User: What surface of the endoribonuclease YbeY from Pseudomonadota does this 78-residue minibinder cover?

Target: MSEGPSIIENTLEFENCTIYLSNEYSTELNFDYKNITKKTVKELLNTLKCPKAESFELSMKLSDNDTVQQLNKQYRGKDYPTNVLSFEEDLDDQFADFMDEDEPTYIGDIIFAVPVVLQQAQEQNKPVEEHFAHLVAHSILHVFGFDHIDEHEAQVMEDLEIKILQRLQIANPYIER

Starting binder: MLTEKELYEKFLELMEEYEEVIKNQSKDVTPEEITQKVIDFLTENKDNFDEKILKALAREFRVFMRKYPPKERLFKKR

Co-folded model of the target and the binder:
Amino acid sequence: MSEGPSIIENTLEFENCTIYLSNEYSTELNFDYKNITKKTVKELLNTLKCPKAESFELSMKLSDNDTVQQLNKQYRGKDYPTNVLSFEEDLDDQFADFMDEDEPTYIGDIIFAVPVVLQQAQEQNKPVEEHFAHLVAHSILHVFGFDHIDEHEAQVMEDLEIKILQRLQIANPYIER
Amino acid sequence: MLTEKELYEKFLELMEEYEEVIKNQSKDVTPEEITQKVIDFLTENKDNFDEKILKALAREFRVFMRKYPPKERLFKKR
Repeated sequence: MSEGPSIIENTLEFENCTIYLSNEYSTELNFDYKNITKKTVKELLNTLKCPKAESFELSMKLSDNDTVQQLNKQYRGKDYPTNVLSFEEDLDDQFADFMDEDEPTYIGDIIFAVPVVLQQAQEQNKPVEEHFAHLVAHSILHVFGFDHIDEHEAQVMEDLEIKILQRLQIANPYIER
Repeated sequence: MLTEKELYEKFLELMEEYEEVIKNQSKDVTPEEITQKVIDFLTENKDNFDEKILKALAREFRVFMRKYPPKERLFKKR
């Protein structure tokens, strides 16, 4: 019995952050993506000073390869599904004169290609939970404006990811075996 | 001088124009240009209306844009 895709939505609340987490891929995933996201974001926020205004919002979506491939082609010119895409949003900055000071700022969108994430975890011989936690931290740092443009920026971003993952008891993902 | 009703009616016209540009991908006007028209419209009316009204319209448009995202807005990653 094939029906349209099911959507599972969760709102994850933190002291100064709200994450709208949706699973548009499958109702039956072998890992607790909600709990992993909560723990990872908590440690990310503890590791960083809040780099955005007093409160902010972002969305995270678990999706399929076709959707991510289409977005990757449209926005990066690459015609394959990558594991995650992060999109910064500056719309609220443009409307700053028409926002309340304590109004949450919407800062971006994150979209995962779940099959790629699962495949990578298997290929790297690591628990999917650890791989997904890394990608959550990685993608949120991109939304906060961190980048890989040069070696210094890449090292700063990787050091933050390592620190966040260490607080989660996850080994440094940048050490080759 | 616009009434509040006329203000809202003109605002709705801008939202319809934005939606039309997104759906039809008009090469004459970009979504960014319509967004700037909305900002200009709110700014022109800043002194004539309660700021709560203008902030409500701005919020309505921001929610609307997330529903109909422009290509440029979605691509900010290098």

Model: Mostly a long acidic loop. The binder's second and third helices surround the target's Phe95, Phe98 and Met99, while its tail reaches the target's Tyr75 and Phe87. All structures and effects here are computed predictions, not measurements.

User: Does Arg62Glu make the binder stick better?

Model: No, predicted binding is far worse. The binder's Arg62, on the third helix, lies against the target's Leu91, Phe95 and Met99 and forms salt bridges with Asp92 and Glu103. Glutamate probably repels those acids, and no reliable pose emerges.

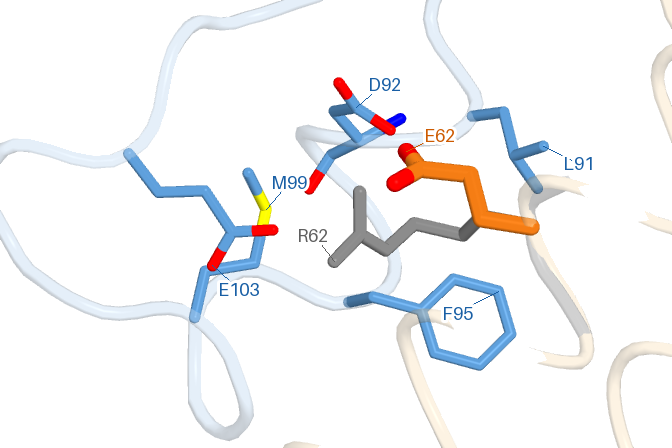
Arg62Glu on the baseline pose near target Asp92 and Glu103, with the old side chain gray, the new orange and target residues blue. Here and below, any dashes link polar atoms that lie close in one sampled model; the discussion ignores those that don't recur across predictions.

User: Does the Phe61Asn mutant lose affinity?

Model: Yes, much of its predicted affinity. The binder's Phe61 rests against the target's Phe95, and a small polar amide is presumably a poor partner for that ring.

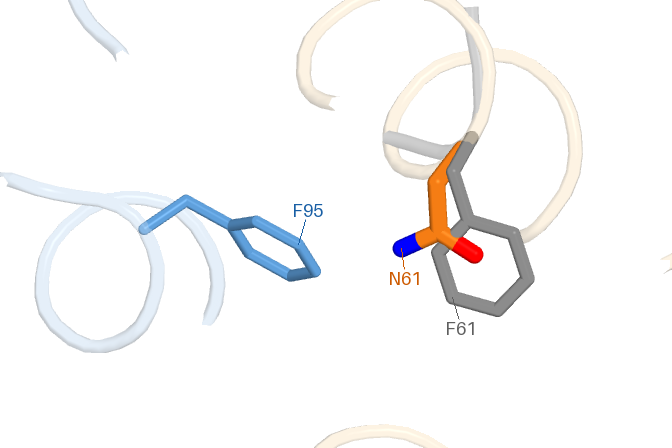
Phe61Asn on the baseline pose, beside target Phe95.

User: Does Pro69Ala bind more tightly or more loosely?

Model: Neither, by prediction. Neither side chain steadily touches the target from this tail position. Further along, the binder's Lys71 gains a salt bridge to the target's Asp109, while its Leu74 and Phe75 lose contacts.

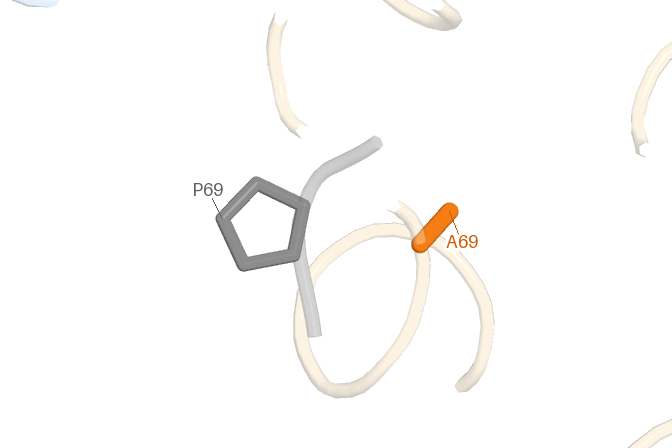
Pro69Ala, with no target residue close enough to draw.

User: Are Val21Ala, Ile39Val, Lys55Ile and Lys76Arg together a gain or a loss?

Model: A predicted wash. In the binder, position 21 stays outside the interface, Val39 still meets the target's Gln94 and Phe95, and Arg76 gives up the lysine's salt bridge to the target's Asp90. Ile55 cannot pair with the target's Asp100 but still covers Phe98 and Met99, so that charge pair appears dispensable here.

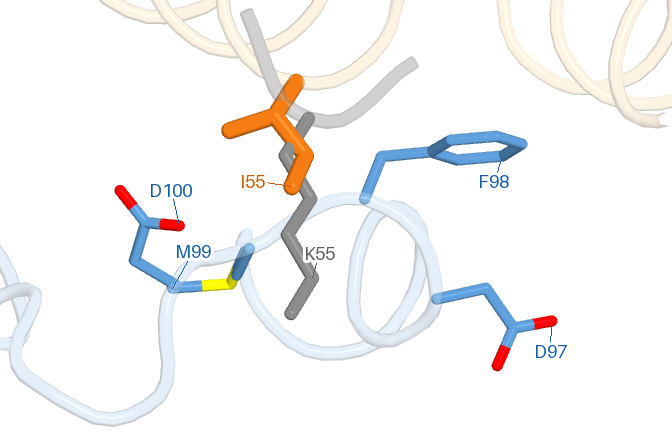
Lys55Ile beside target Phe98, Met99 and Asp100.

User: With Arg59Met, does the binder hold on differently?

Model: Yes, its modelled hold weakens and the pose becomes uncertain. Methionine cannot replace this third-helix arginine's salt bridge to the target's Glu103, which likely explains the loss.

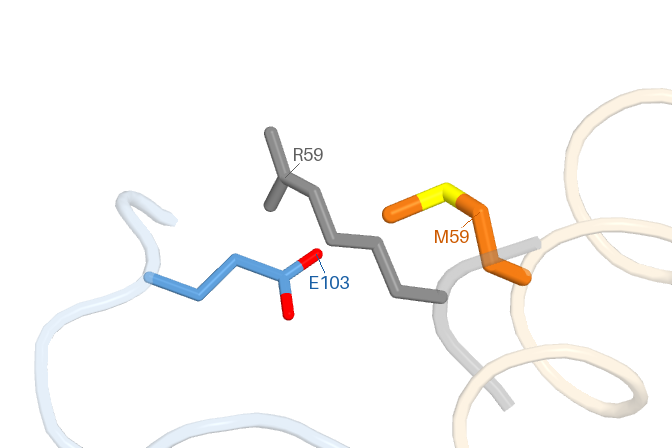
Arg59Met near target Glu103.

User: Would Phe75Met strengthen the grip?

Model: No, predicted binding stays roughly level. The tail phenylalanine touches the target's Tyr75 and Arg76; methionine keeps only Tyr75, so a ring seems optional.

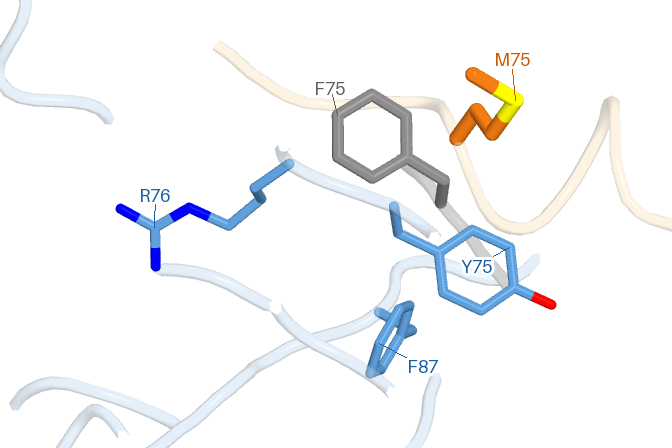
Phe75Met with target Tyr75, Arg76 and Phe87.

User: Does Phe75Trp stick better?

Model: No, it too is predicted to bind about as well. The larger ring adds the target's Leu85, Ser86 and Phe87, while the binder's Lys76 loses its salt bridge to the target's Asp90. More contact need not mean a better design.

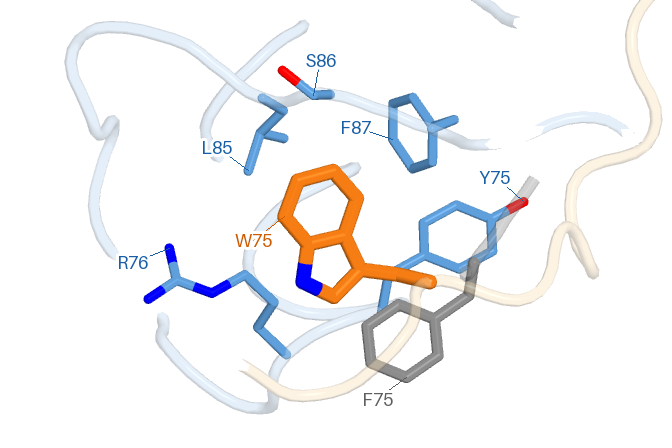
Phe75Trp with target Tyr75, Arg76 and Phe87.

User: Does combining Thr35Leu, Lys55Tyr, Arg73His and Leu74Asn cost affinity?

Model: Yes, the predicted loss is large. The original residues meet, respectively, the target's Phe95, Asp100, Glu89 and Phe87, among others. With no dependable pose, the cause cannot be narrowed to one substitution.

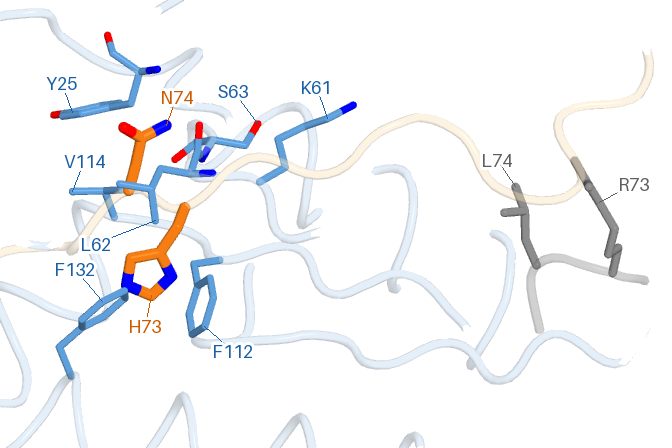
Arg73His and Leu74Asn, overlaid on the baseline pose, with target Tyr25, Lys61 and Phe112.

User: Is Phe61Asp tighter or looser?

Model: Far looser in the prediction. As with asparagine, the ring facing the target's Phe95 is gone, and a negative charge probably suits this acidic loop badly.

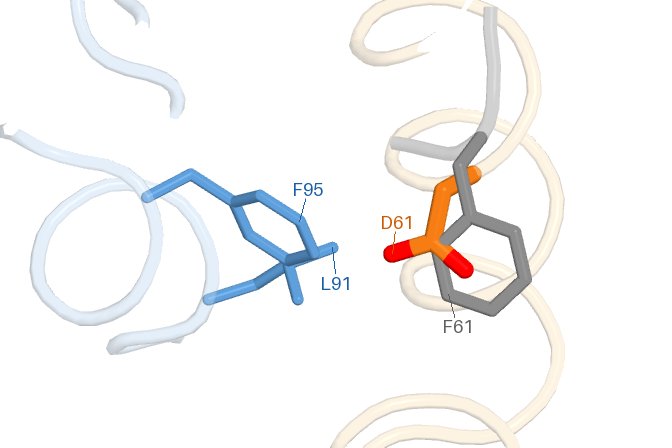
Phe61Asp on the baseline pose, near target Leu91 and Phe95.

User: Is Arg66Trp a gain or a loss?

Model: A predicted loss. Arg66, late in the binder's third helix, pairs with the target's Asp92 and leans on Tyr106. Tryptophan offers bulk without charge, which may be why the pose becomes doubtful.

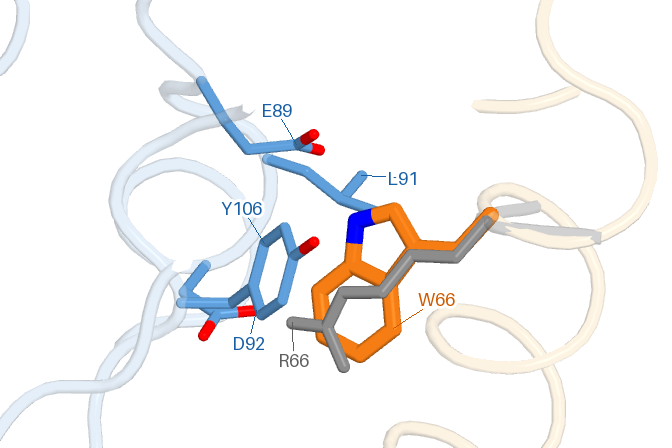
Arg66Trp on the baseline pose, near target Asp92 and Tyr106.

User: Do Ile39Gln, Leu42Phe, Lys46Leu and Lys55Glu together change the hold?

Model: Yes, the computed hold is far weaker, with no settled pose. The binder's Ile39 and Leu42 flank the target's Phe95, while its Lys46 only grazes the target's Asp97. Disturbed hydrophobic packing could be responsible, as could a new acid near the target's Asp100.

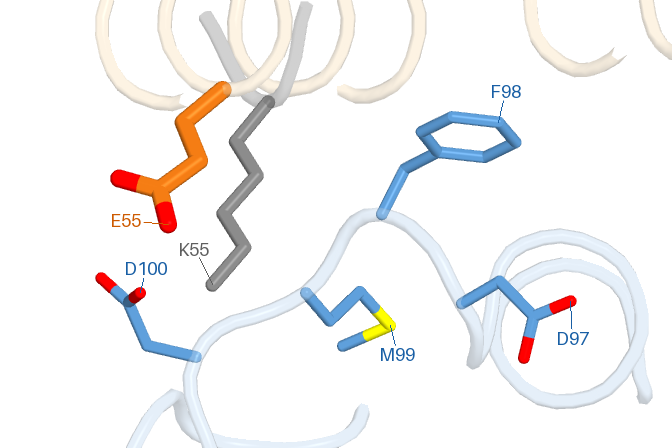
Lys55Glu on the baseline pose, near target Phe98 and Asp100.

User: Would Arg59Glu, Arg62Thr, Arg66Tyr and Lys76Arg strengthen the grip?

Model: No, the predicted grip weakens sharply. The binder loses the arginines that pair with the target's Asp92 and Glu103. The loss fits the single mutants at those positions, though each substitution's share is unknown.

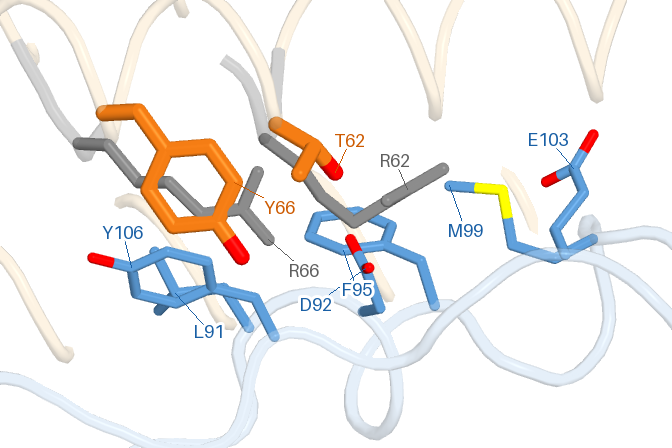
Arg66Tyr and Arg62Thr near target Asp92, Glu103 and Tyr106.

User: Does a mutant with Thr43Ala, Lys55Asp, Arg66His and Arg78Gln stick better?

Model: No, it is predicted to bind far worse and has no trustworthy pose. In the baseline, Thr43 brushes the target's Phe98 and Arg78 touches the target's Ile149. Likelier causes are an acid facing the target's Asp100 and the removal of the arginine paired with the target's Asp92.

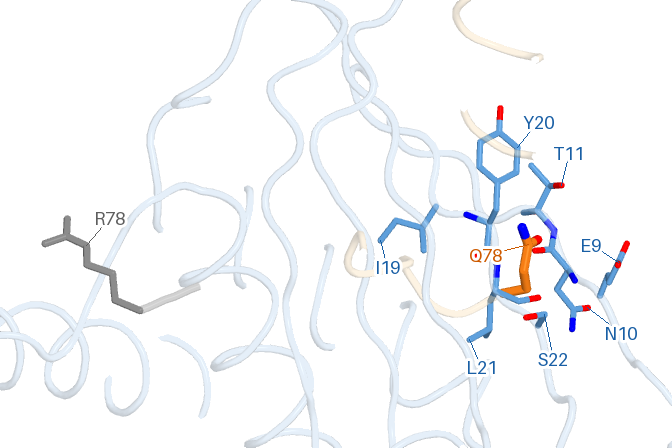
Arg78Gln, overlaid on the baseline pose, with target Glu9, Tyr20 and Ser22.

User: Does Lys67Trp lose affinity?

Model: No, it gains a great deal of predicted affinity and becomes the baseline. The lysine, at the end of the third helix, has no steady partner. Tryptophan lies across the target's strand residues Glu9, Asn10, Tyr20, Leu21 and Ser22, plausibly adding a second anchor with its broad, flat ring. The pose shifts: the binder's Val63 and Arg66 reach the target's Tyr20, its Arg59 pairs with the target's Glu57, and some tail contacts disappear.

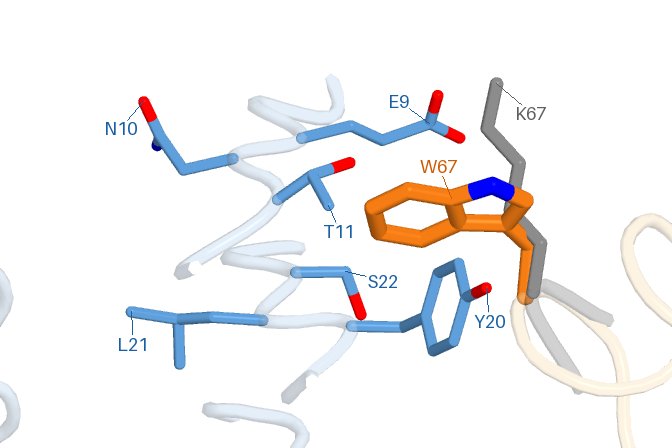
Lys67Trp with target Glu9, Asn10, Tyr20 and Ser22, the old binder laid onto the new pose.

User: Is Phe61Met tighter or looser than this new baseline?

Model: Far looser, as modelled, with an unresolved pose. Methionine is hydrophobic, yet it fares poorly like asparagine and aspartate, suggesting that the aromatic ring itself matters beside the target's Phe95.

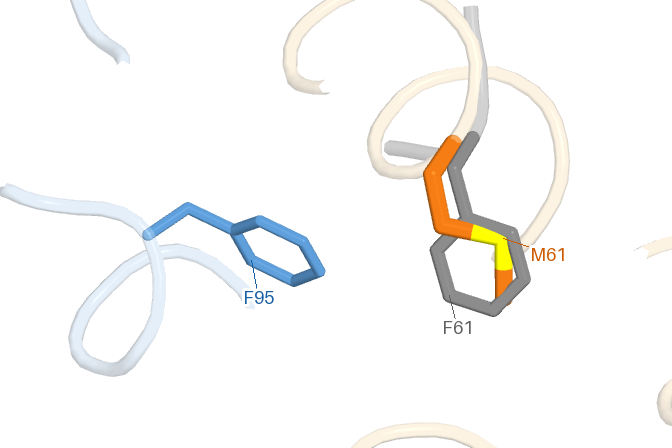
Phe61Met on the baseline pose, beside target Phe95.

User: Are Gln25Lys, Phe64Leu, Lys71Tyr and Lys76Arg a gain or a loss?

Model: A predicted gain, and all are carried into the baseline. The binder's Tyr71 keeps the lysine's backbone hydrogen bond to the target's Tyr75 and adds packing against Leu71, Phe87, Asp109 and Ile111. The binder's Lys25 only skims the target's Gln70, and its Leu64 and Arg76 have no steady partners. A ring on that largely hydrophobic patch is the plausible cause, but no mutant isolates it.

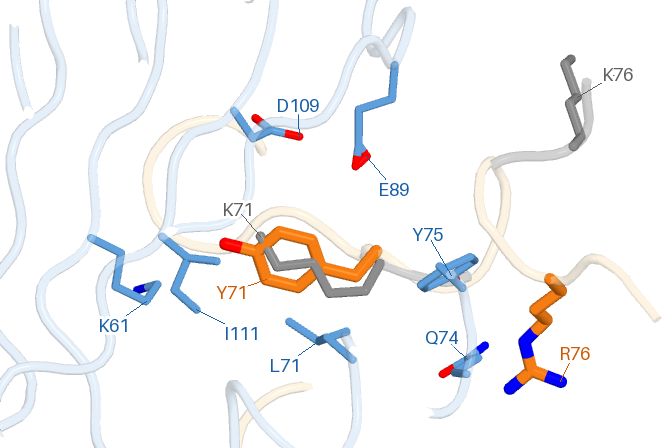
Lys71Tyr and Lys76Arg with target Leu71, Tyr75, Asp109 and Ile111.

User: Does Lys23Arg change the hold?

Model: Not really; the prediction is much the same. Either side chain on the binder's first helix just grazes the target's Ile7, and the charge is conserved.

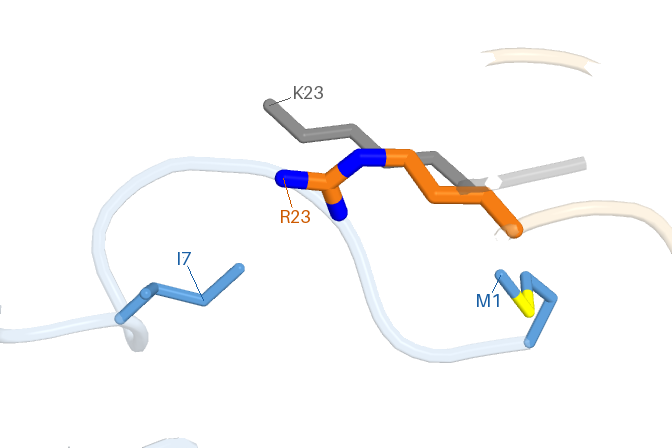
Lys23Arg near target Met1 and Ile7.

User: Would Gln36Met, Leu54Val, Lys55Glu and Lys77Arg strengthen the grip?

Model: No, the predicted grip is far weaker. The binder's positions 36 and 77 remain marginal, and its Val54 still touches the target's Phe98. Its Glu55, however, loses the target's Met99 and faces Asp100 with a like charge where a salt bridge was. Repulsion is a reasonable inference, though the other substitutions may contribute.

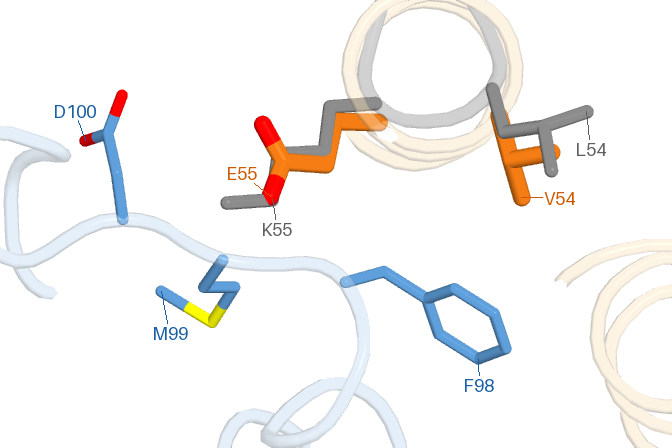
Lys55Glu and Leu54Val beside target Phe98, Met99 and Asp100.

User: Which design comes out best, and what does this target want?

Model: The best carries Gln25Lys, Phe64Leu, Lys67Trp, Lys71Tyr and Lys76Arg. It has a confident modelled interface and is predicted to bind far better than the start.

Final binder: MLTEKELYEKFLELMEEYEEVIKNKSKDVTPEEITQKVIDFLTENKDNFDEKILKALAREFRVLMRWYPPYERLFRKR

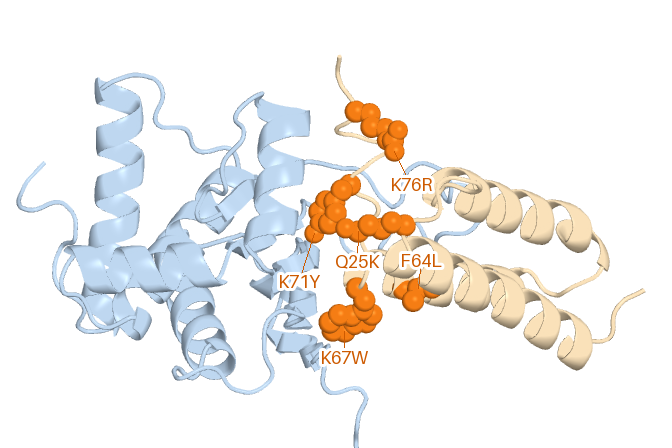
The final complex, with the target pale blue, the binder pale orange and changed side chains as orange spheres.

The predictions favor a hydrophobic cradle for the target's Phe95 and Phe98, including the binder's Ile39, Leu42, Leu54 and especially the aromatic Phe61. They favor arginines at binder positions 59, 62 and 66, facing the target's Glu57, Asp92 and Glu103. Tryptophan at binder position 67, against the target's strands, is the clearest gain, and tyrosine at 71 probably helps. Binder positions 23, 69 and 75 tolerate the changes tried. Avoid losing Phe61 or those arginines, and avoid acids facing the acidic loop: binder position 55 accepts lysine or isoleucine, but every mutant with an acid there fares far worse, always alongside other substitutions.